# Minibinder variants against UPF0303 protein DQ237_01550

Target, the bacterial UPF0303 protein DQ237_01550: MADPFPSVAELAAEESELQFGSFTNDDAWELGSALVAAGRAENAPVQIEIARNGHRLFSAALPGATPDNVSWIERKSRVVHRFGHSSLLVGQASRERGTSFEAEFGLDPARYAAHGGAFPLLVRDVGPVGVVAVSGLPQLADHRMVVDALRARGARP

Starting design, an 89-residue minibinder: SNSALRGYTDEEVDALLAEARSLERNIESYPLTPQERAIAGLLAPQSIDFLQRIRAGLIRPKYLRAYLREILDALALIEEMFRRAAEAQ

This is the structural model for those sequences.
């Protein structure tokens, strides 16, 4: 049996956990650099993008990333902007309702894809202020790469 | 050797690649809705790319099952679109 998608409850818990006090340009550099390091350690052929309110703060193409990965990031990021949740959570919510994102919302698939890999940059007491996104692995692995990097930035002795 | 590690042989990957390419070529042969055609037109090339990476030995073993799951889900979705379109005729 294939590995199950995480539940909406589990994905929502990630969003509650993975909050910033503020999100600065230095935060974006640190997060982006951590994602580059993680991707290089795994030879992951990923594109990495971080934007705050439409302002691109970090962009990197690791070996093997293609222009199509940039297009996938744009589709995933539009889902985060529109729905205020990770692109995986939005897709999973439709599945738990017994349908698909495409059938439920009827949005243009060229512009919106509720596939894992884009995650809201959440600031406590503010809400989402941007998006961090990865594309180039299967959607659950794209999502986990982002979550692991966000979680590691919060780790303290 | 390869099949023991992942459950798929090079021959099985080649068969999936041939299937993915056949589905991609046939997108225009079925009376799909514009939305279905757009979805299939994104997922089939992605599946081909993923299969090509697997065949070239570029995929870390830890990711192989996840790649294959996503490929199989995508191909099954496209096949379902074709089946529905043919039955609606």
């Amino acid at each position: 049996m294939a590995d199950p998608f995480p539940s909406v409850a589990e994905l929502a818990a990630e969003e509650s956990e993975l909050q910033f006090g503020s999100f600065t340009n230095d935060d974006a550099w640190e997060l982006g650099s951590a994602l580059v390091a993680a991707g290089r350690a795994e030879n992951a052929p990923v594109q990495i993008e971080i934007a705050r309110n439409g302002h691109r703060l970090f962009s990197a193409a690791l070996p093997g990333a293609t222009p199509d990965n940039v297009s996938w990031i744009e589709r995933k990021s539009r889902v985060v902007h529109r729905f205020g949740h990770s692109s995986l959570l939005v897709g999973q919510a439709s599945r738990e309702r017994g349908t698909s994102f495409e059938a439920e919302f009827g949005l243009d698939p060229a512009r919106y894809a509720a596939h894992g890999g884009a995650f809201p940059l959440l600031v406590r007491d503010v809400g989402p202020v941007g998006v961090v996104a990865v594309s180039g692995l299967p959607q659950l692995a794209d999502h986990r790469m982002v979550v692991d990097a966000l979680r590691a930035r919060g780790a303290r002795p | 050797s390869n099949s023991a590690l992942r459950g798929y042989t090079d021959e099985e990957v080649d068969a999936l690649l041939a299937e993915a390419r056949s589905l991609e070529r046939n997108i225009e042969s079925y009376p799909l809705t514009p939305q279905e055609r757009a979805i299939a037109g994104l997922l089939a090339p992605q599946s081909i790319d993923f299969l090509q990476r697997i065949r070239a030995g570029l995929i870390r073993p830890k990711y192989l099952r996840a790649y294959l799951r996503e490929i199989l889900d995508a191909l099954a979705l496209i096949e379902e679109m074709f089946r529905r379109a043919a039955e609606a005729q």

The site has two main patches. Binder helix 3 lies across target Trp72, Arg75, Glu102 and Pro109. Binder helix 4 covers target Gly136 to Ala141, while binder Arg60 and Lys62 pair with the charge of target Glu42.

All structures and binding effects here are computed rather than measured, and may be mistaken. Each trial edits the running best, which is initially the starting design, and every edit names a binder residue.

## Trial 1

The edits are p.Gln35Arg, p.Ile39Arg and p.Lys62Leu. Binder Gln35 and Ile39 rest against target Glu102 and Pro109, with Gln35 hydrogen-bonding to the target backbone at Glu102 and Leu107. Binder Lys62 forms a salt bridge with target Glu42.

Computed binding goes down sharply, and the variant has no reliable placement. Crowding near target Pro109 and removal of the salt bridge could both contribute.

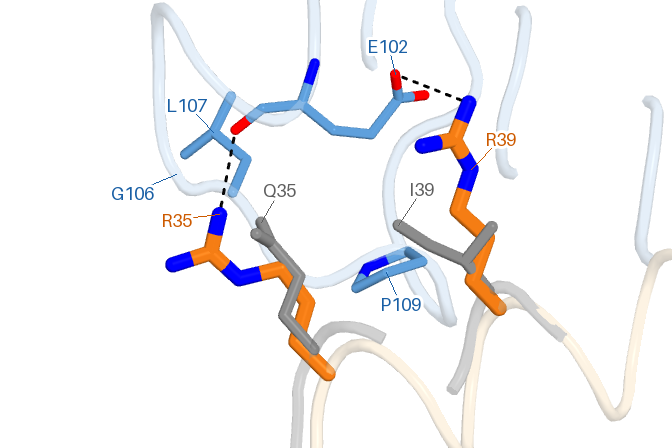
Edits p.Gln35Arg and p.Ile39Arg beside target Glu102, Leu107 and Pro109, with old side chains gray, new ones orange and target residues blue. These views use one predicted model apiece and draw its polar contacts as dashes; the text follows the consensus of the predictions, so the two can differ.

## Trial 2

This trial pairs p.Glu28Asp with p.Phe50Arg. Binder Glu28, in helix 2, has no lasting target contact, and Phe50, in helix 3, only grazes target Gly136 and Leu137.

The calculation strongly favors the pair, which becomes the running best. Binder Asp28 stays out of contact, Arg50 brushes target Leu137 and Pro138, and binder Arg60 loses its hydrogen bond to the backbone of target Ala41. These contacts do not explain the gain.

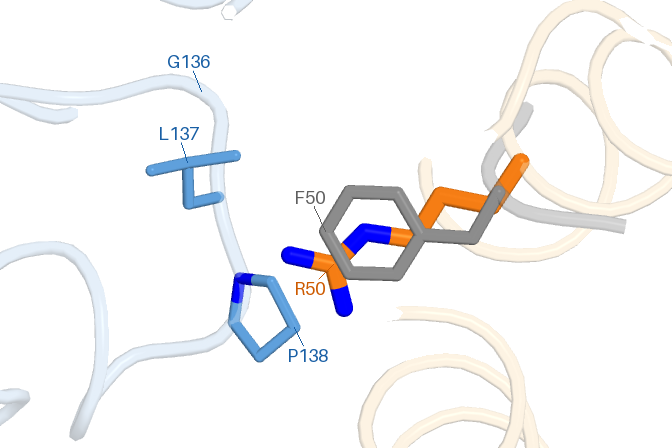
Edit p.Phe50Arg beside target Gly136, Leu137 and Pro138.

## Trial 3

Here p.Ile39Ser accompanies p.Arg69Met. Binder Ile39 touches target Glu102 and Pro109, and binder Arg69 touches target Ala2.

The variant underperforms in silico. Binder Met69 meets target Met1 and Ala2, while binder Ser39 keeps only target Pro109. Binder Gln35 also lets go of target Glu102, suggesting that serine is too small to support this patch.

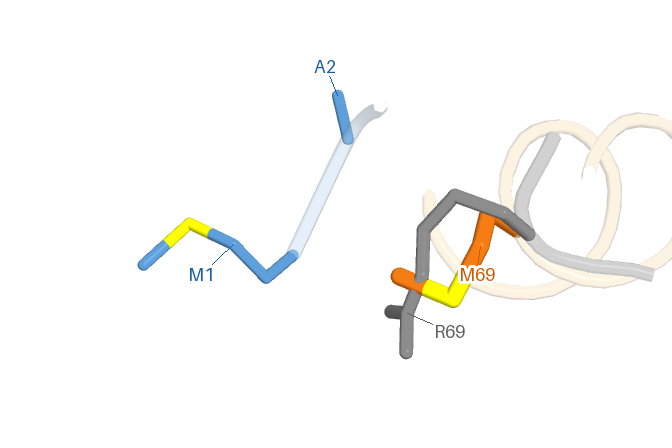
Edit p.Arg69Met beside target Met1 and Ala2.

## Trial 4

The edits are p.Arg60His and p.Tyr67Glu. Binder Arg60, in a loop, hydrogen-bonds to the backbone of target Glu42. Binder Tyr67 covers target Leu137 and Pro138 and bonds to the Gly136 backbone.

The pair is predicted to be very harmful, and no dependable complex emerges. A carboxylate probably suits this nonpolar patch poorly, though the shorter histidine may share the blame.

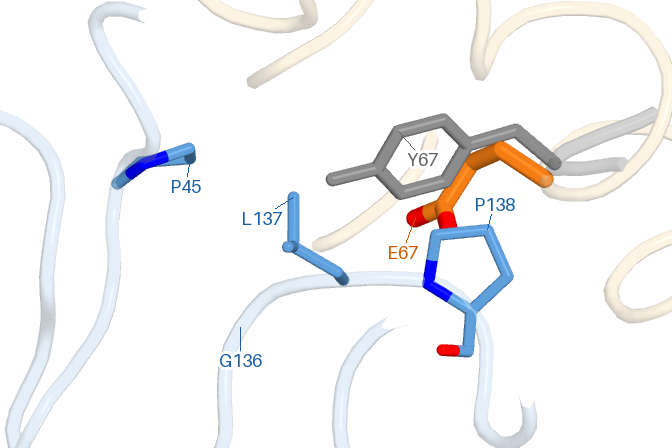
Edit p.Tyr67Glu with target Pro45, Gly136, Leu137 and Pro138.

## Trial 5

This trial combines p.Gln35Ile, p.Gln46His and p.Tyr63Trp. Binder Gln35 bonds to the target backbone at Glu102 and Leu107, binder Gln46 leans on target Trp72, and binder Tyr63 meets target Leu137, Pro138 and Ala141.

Computed binding goes down. Binder His46 gains hydrogen bonds to target Asp68 and Trp72, but binder Ile35 touches only target Gly106, and binder Trp63 only target Leu137. Isoleucine's side chain cannot hydrogen-bond, which is one plausible cost.

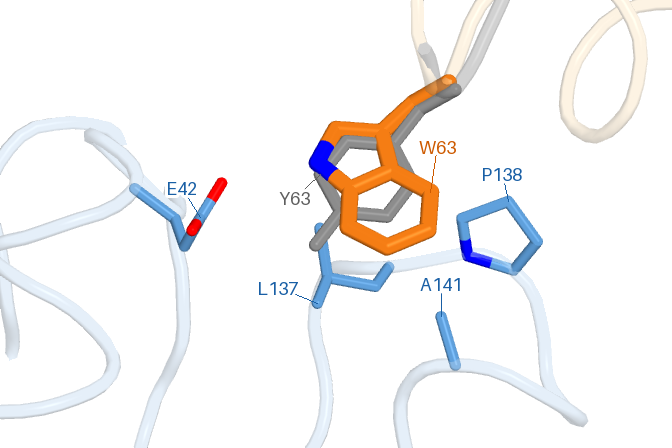
Edit p.Tyr63Trp among target Glu42, Leu137, Pro138 and Ala141.

## Trial 6

The edits are p.Ile39Val, p.Leu42Trp and p.Arg65Tyr. Binder Ile39 contacts target Glu102 and Pro109, binder Leu42 spans target Arg75 and Pro109, and binder Arg65 bonds to the backbone of target Met1.

The set is strongly disfavored by the calculation. Binder Val39 loses target Glu102, binder Trp42 trades target Pro109 for Ser71, and binder Tyr65 touches target Met1 without the hydrogen bond. Shrinking one side chain while enlarging its neighbor may spoil the fit of helix 3.

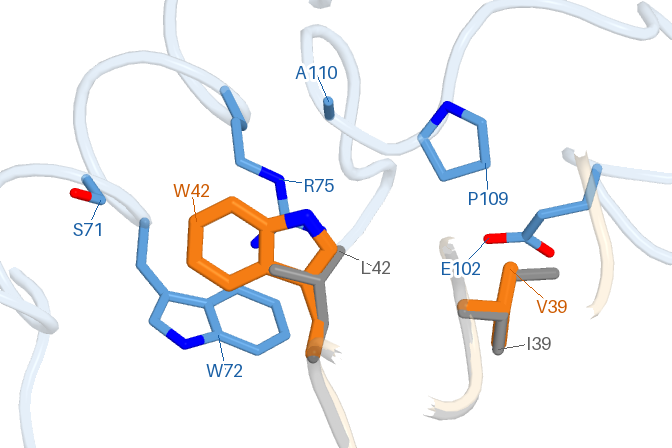
Edits p.Leu42Trp and p.Ile39Val near target Ser71, Arg75, Glu102 and Pro109.

## Trial 7

Here p.Leu42Val comes with p.Tyr63Trp and p.Tyr67Met. Binder Leu42 touches target Arg75 and Pro109. Both tyrosines lie on target Leu137 and Pro138, and binder Tyr67 also bonds to the backbone of target Gly136.

Computed binding goes up, and all three edits enter the running best. Binder Val42 sits against target Trp72 and Arg75, while binder Trp63 spreads across target Glu42, Ala44, Leu137 and Pro138. Binder Met67 keeps the nonpolar contacts without the hydrogen bond, and binder Asp49 gains a bond to target Thr66. Tryptophan reaches more of the target than in trial 5, perhaps because the flexible methionine leaves it room.

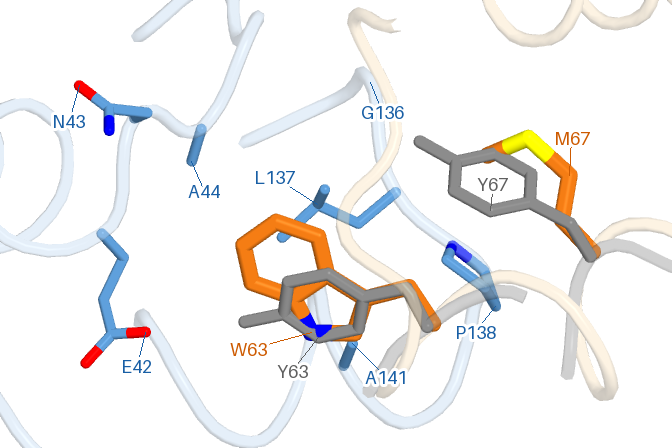
Edits p.Tyr63Trp and p.Tyr67Met with target Glu42, Ala44, Leu137 and Pro138.

## Trial 8

The edits are p.Arg53Tyr and p.Met67Gln. Binder Arg53 now rests on target Thr66, and binder Met67 on target Leu137 and Pro138.

This variant badly underperforms in silico, and its position on the target is uncertain. Plausible causes are a rigid, uncharged ring at binder position 53 and a polar amide against the nonpolar patch.

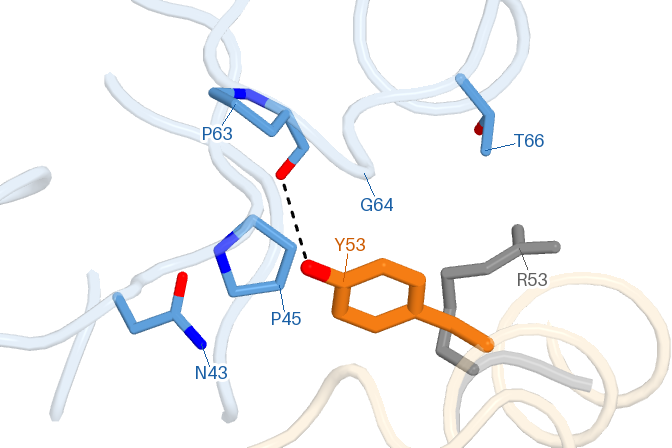
Edit p.Arg53Tyr near target Pro45, Gly64 and Thr66.

## Trial 9

This trial combines p.Asp49Thr, p.Arg53Leu and p.Glu70Arg. Binder Asp49 and Arg53 both contact target Thr66, the aspartate hydrogen-bonding to it while lying near the like-charged target Asp68. Binder Glu70 touches target Pro138 and bonds to the Gln139 backbone.

Computed binding goes down steeply. No trustworthy pose is available to show why, but the edits may strip polar contacts from both helices at once.

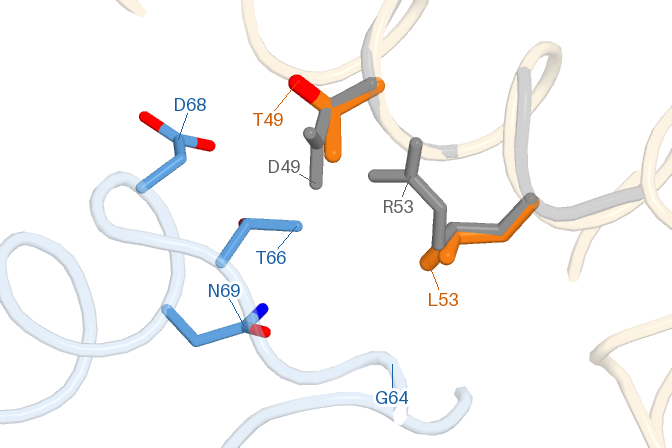
Edits p.Asp49Thr and p.Arg53Leu, overlaid on the earlier design's pose, near target Gly64, Thr66, Asp68 and Asn69.

## Trial 10

The edits are p.Asp49Leu, p.Arg50Ile and p.Arg53Lys. Binder Asp49 and Arg53 meet target Thr66, and binder Arg50 now hydrogen-bonds to the backbone of target Leu137.

The calculation heavily disfavors the combination. Binder Lys53 bonds to target Thr66 and Asn69 and forms a salt bridge with target Asp68. However, binder Leu49 merely abuts that aspartate, Ile50 makes no stable contact, and binder Val42 and Leu43 leave target Trp72. The lost hydrogen bonds and packing probably outweigh what lysine adds.

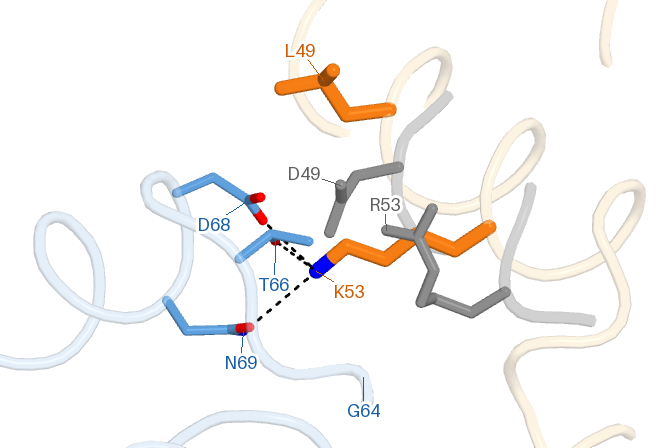
Edits p.Arg53Lys and p.Asp49Leu beside target Thr66, Asp68 and Asn69.

## Trial 11

Here p.Asp49His and p.Arg53Lys replace the same two binder neighbors of target Thr66.

The pair is predicted to be harmless but no better, so the running best stands. Binder His49 hydrogen-bonds to target Asp68, and binder Lys53 to target Thr66, Asn69 and the Gly64 backbone. These gains may be offset as binder Val42 leaves target Arg75 and binder Leu43 leaves target Trp72.

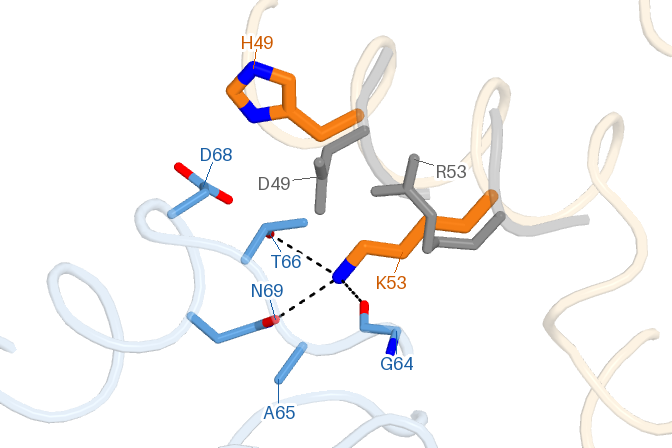
Edits p.Arg53Lys and p.Asp49His beside target Gly64, Thr66, Asp68 and Asn69.

## Trial 12

The edits are p.Ile39Leu and p.Arg53Lys. Binder Ile39 lies against target Glu102 and Pro109, and binder Arg53 against target Thr66.

The variant outperforms the running best in silico and replaces it. Binder Leu39 keeps the same partners, while Lys53 adds hydrogen bonds to target Thr66 and Asn69. Gaining those bonds without losing packing elsewhere is a likely reason, although neither edit is tested alone.

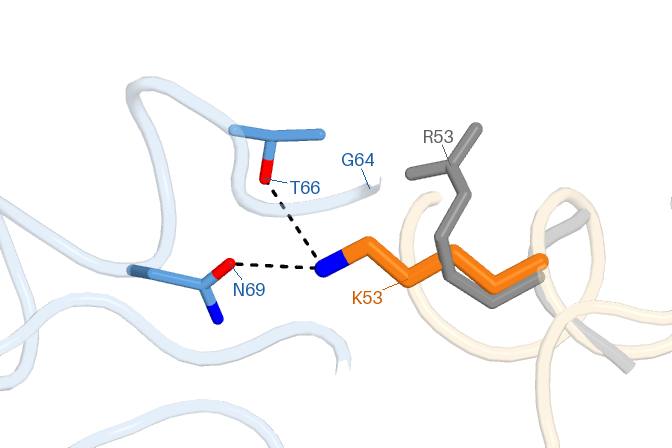
Edit p.Arg53Lys with target Gly64, Thr66 and Asn69.

## Trial 13

This trial combines p.Val42Pro, p.Lys53Arg and p.Met67Tyr. Binder Val42 touches target Trp72, Arg75 and Ala110, binder Lys53 bonds to target Thr66 and Asn69, and binder Met67 covers target Leu137 and Pro138.

The set is predicted to be very harmful. Binder Arg53 and Tyr67 bond to the target backbone at Gly64 and Gly136, respectively, but binder positions 49 and 53 both lose target Thr66. Binder Pro42 retains only target Arg75 and, lacking a backbone amide hydrogen, may also distort helix 3.

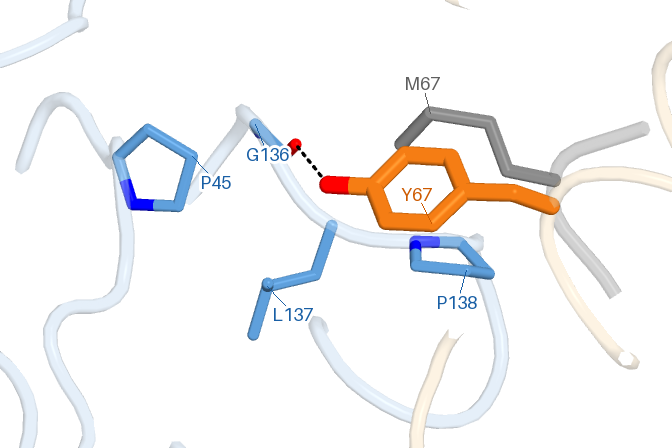
Edit p.Met67Tyr with target Pro45, Gly136, Leu137 and Pro138.

## Trial 14

The edits are p.Ser1Gly, p.Gln46His and p.Asp49Ser. Binder Ser1 has no persistent contact, Gln46 leans on target Trp72, and binder Asp49 bonds to target Thr66 beside target Asp68.

Computed binding is about level, and the edits are not kept. Binder His46 bonds to target Asp68 and Trp72, binder Ser49 only skims the surface, and Gly1 stays free. Binder Lys53 swaps its bond to target Thr66 for the Gly64 backbone. New bonds and reduced charge repulsion may balance the losses.

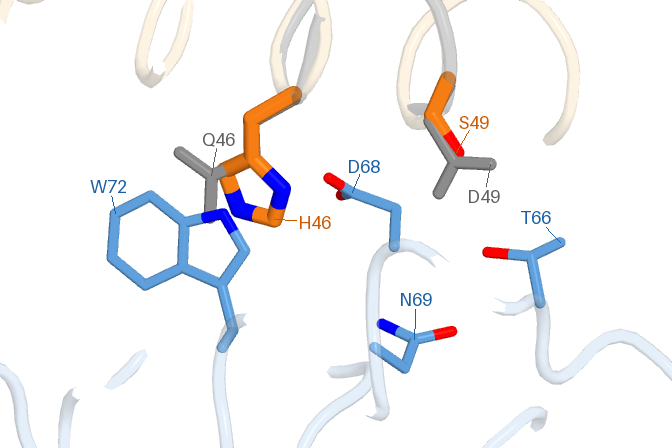
Edits p.Asp49Ser and p.Gln46His near target Thr66, Asp68 and Trp72.

## Trial 15

Here p.Gln46Arg accompanies p.Asp49Ser, again replacing the glutamine on target Trp72 and the aspartate at target Thr66.

The calculation has no clear preference, leaving the running best unchanged. Binder Arg46 stays on target Trp72 and bonds to target His115, while binder Ser49 hardly reaches target Thr66. One hydrogen bond seems to compensate for another.

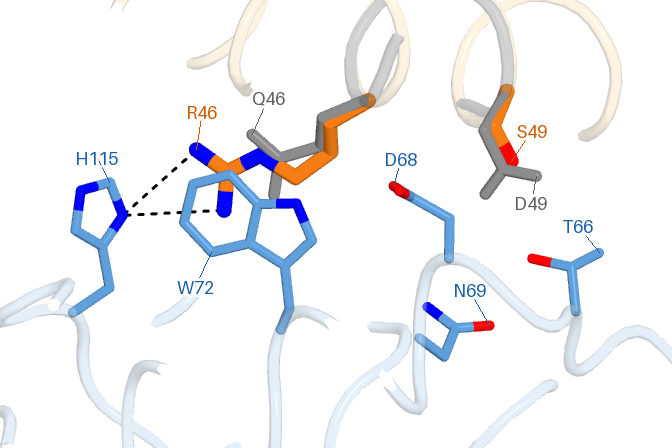
Edits p.Gln46Arg and p.Asp49Ser near target Thr66, Trp72 and His115.

## Trial 16

The edits are p.Val42Phe and p.Gln46Tyr. Both old residues touch target Trp72, and the valine also meets target Arg75 and Ala110.

The pair is disfavored by the calculation. Binder Tyr46 keeps target Trp72, but binder Phe42 exchanges it for target Pro109. Two rings a helical turn apart may be too bulky here.

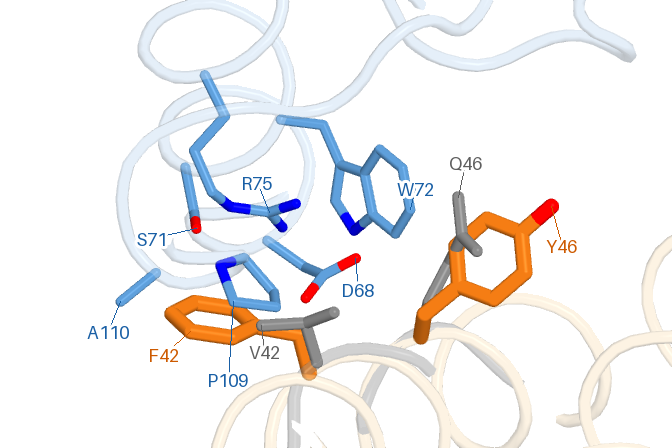
Edits p.Val42Phe and p.Gln46Tyr among target Trp72, Arg75, Pro109 and Ala110.

## Trial 17

This trial combines p.Val42Pro, p.Gln46Arg and p.Met67Tyr. Binder Val42 and Gln46 adjoin target Trp72, and binder Met67 lies on target Leu137 and Pro138.

Computed binding goes down. Those contacts survive, and binder Tyr67 bonds to the backbone of target Gly136. However, binder Gln35 and Asp49 lose their hydrogen bonds to target Glu102 and Thr66, respectively, consistent with proline disturbing helix 3. The drop is smaller than in trial 13, possibly because binder Lys53 remains.

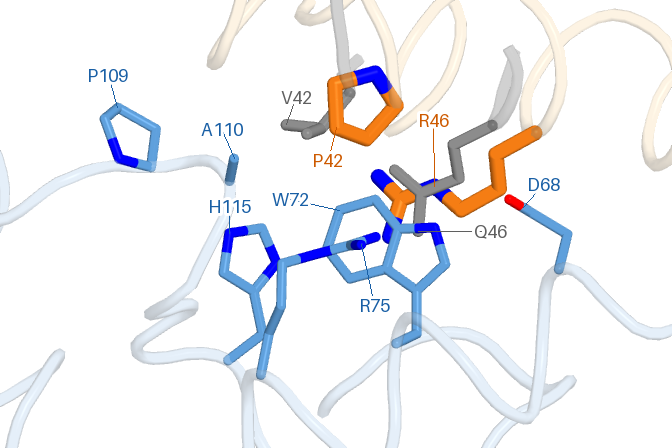
Edits p.Val42Pro and p.Gln46Arg among target Trp72, Arg75, Ala110 and His115.

## The overall best and what the target wants

The best design comes from trial 12, with predicted binding far above the start. It carries p.Glu28Asp, p.Ile39Leu, p.Leu42Val, p.Phe50Arg, p.Arg53Lys, p.Tyr63Trp and p.Tyr67Met.

Final sequence: SNSALRGYTDEEVDALLAEARSLERNIDSYPLTPQERALAGVLAPQSIDRLQKIRAGLIRPKWLRAMLREILDALALIEEMFRRAAEAQ

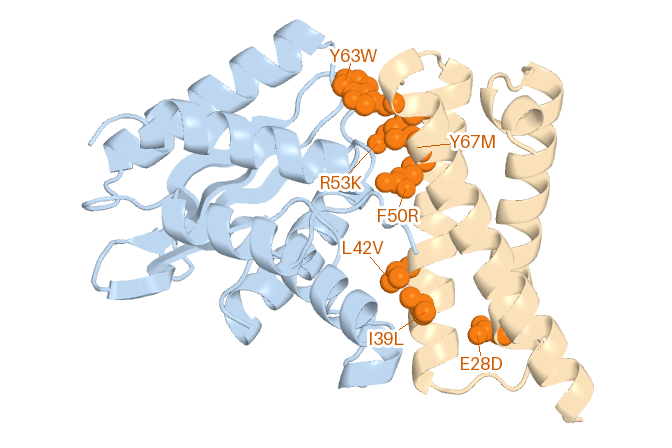
The whole final complex, with the target pale blue, the binder pale orange and side chains that differ from the start as orange spheres.

The predictions favor nonpolar packing on both patches. On binder helix 3, that means Leu39 against target Pro109, with a compact Val42 and Leu43 against target Trp72. On helix 4, it means a large aromatic Trp63 and a flexible Met67 over target Leu137 and Pro138.

Around these, they favor long polar side chains. Binder Gln35, Arg50 and Glu70 bond to the target backbone, binder Lys53 reaches target Thr66 and Asn69, and binder Arg60 and Lys62 complement target Glu42. Binder positions 46 and 49 accept several polar alternatives.

The calculation disfavors variants with proline or aromatic rings at binder position 42, small or charged residues at 39, glutamate or glutamine at 67, or uncharged residues at 53. Because every trial changes several residues, these preferences are inferred from combinations.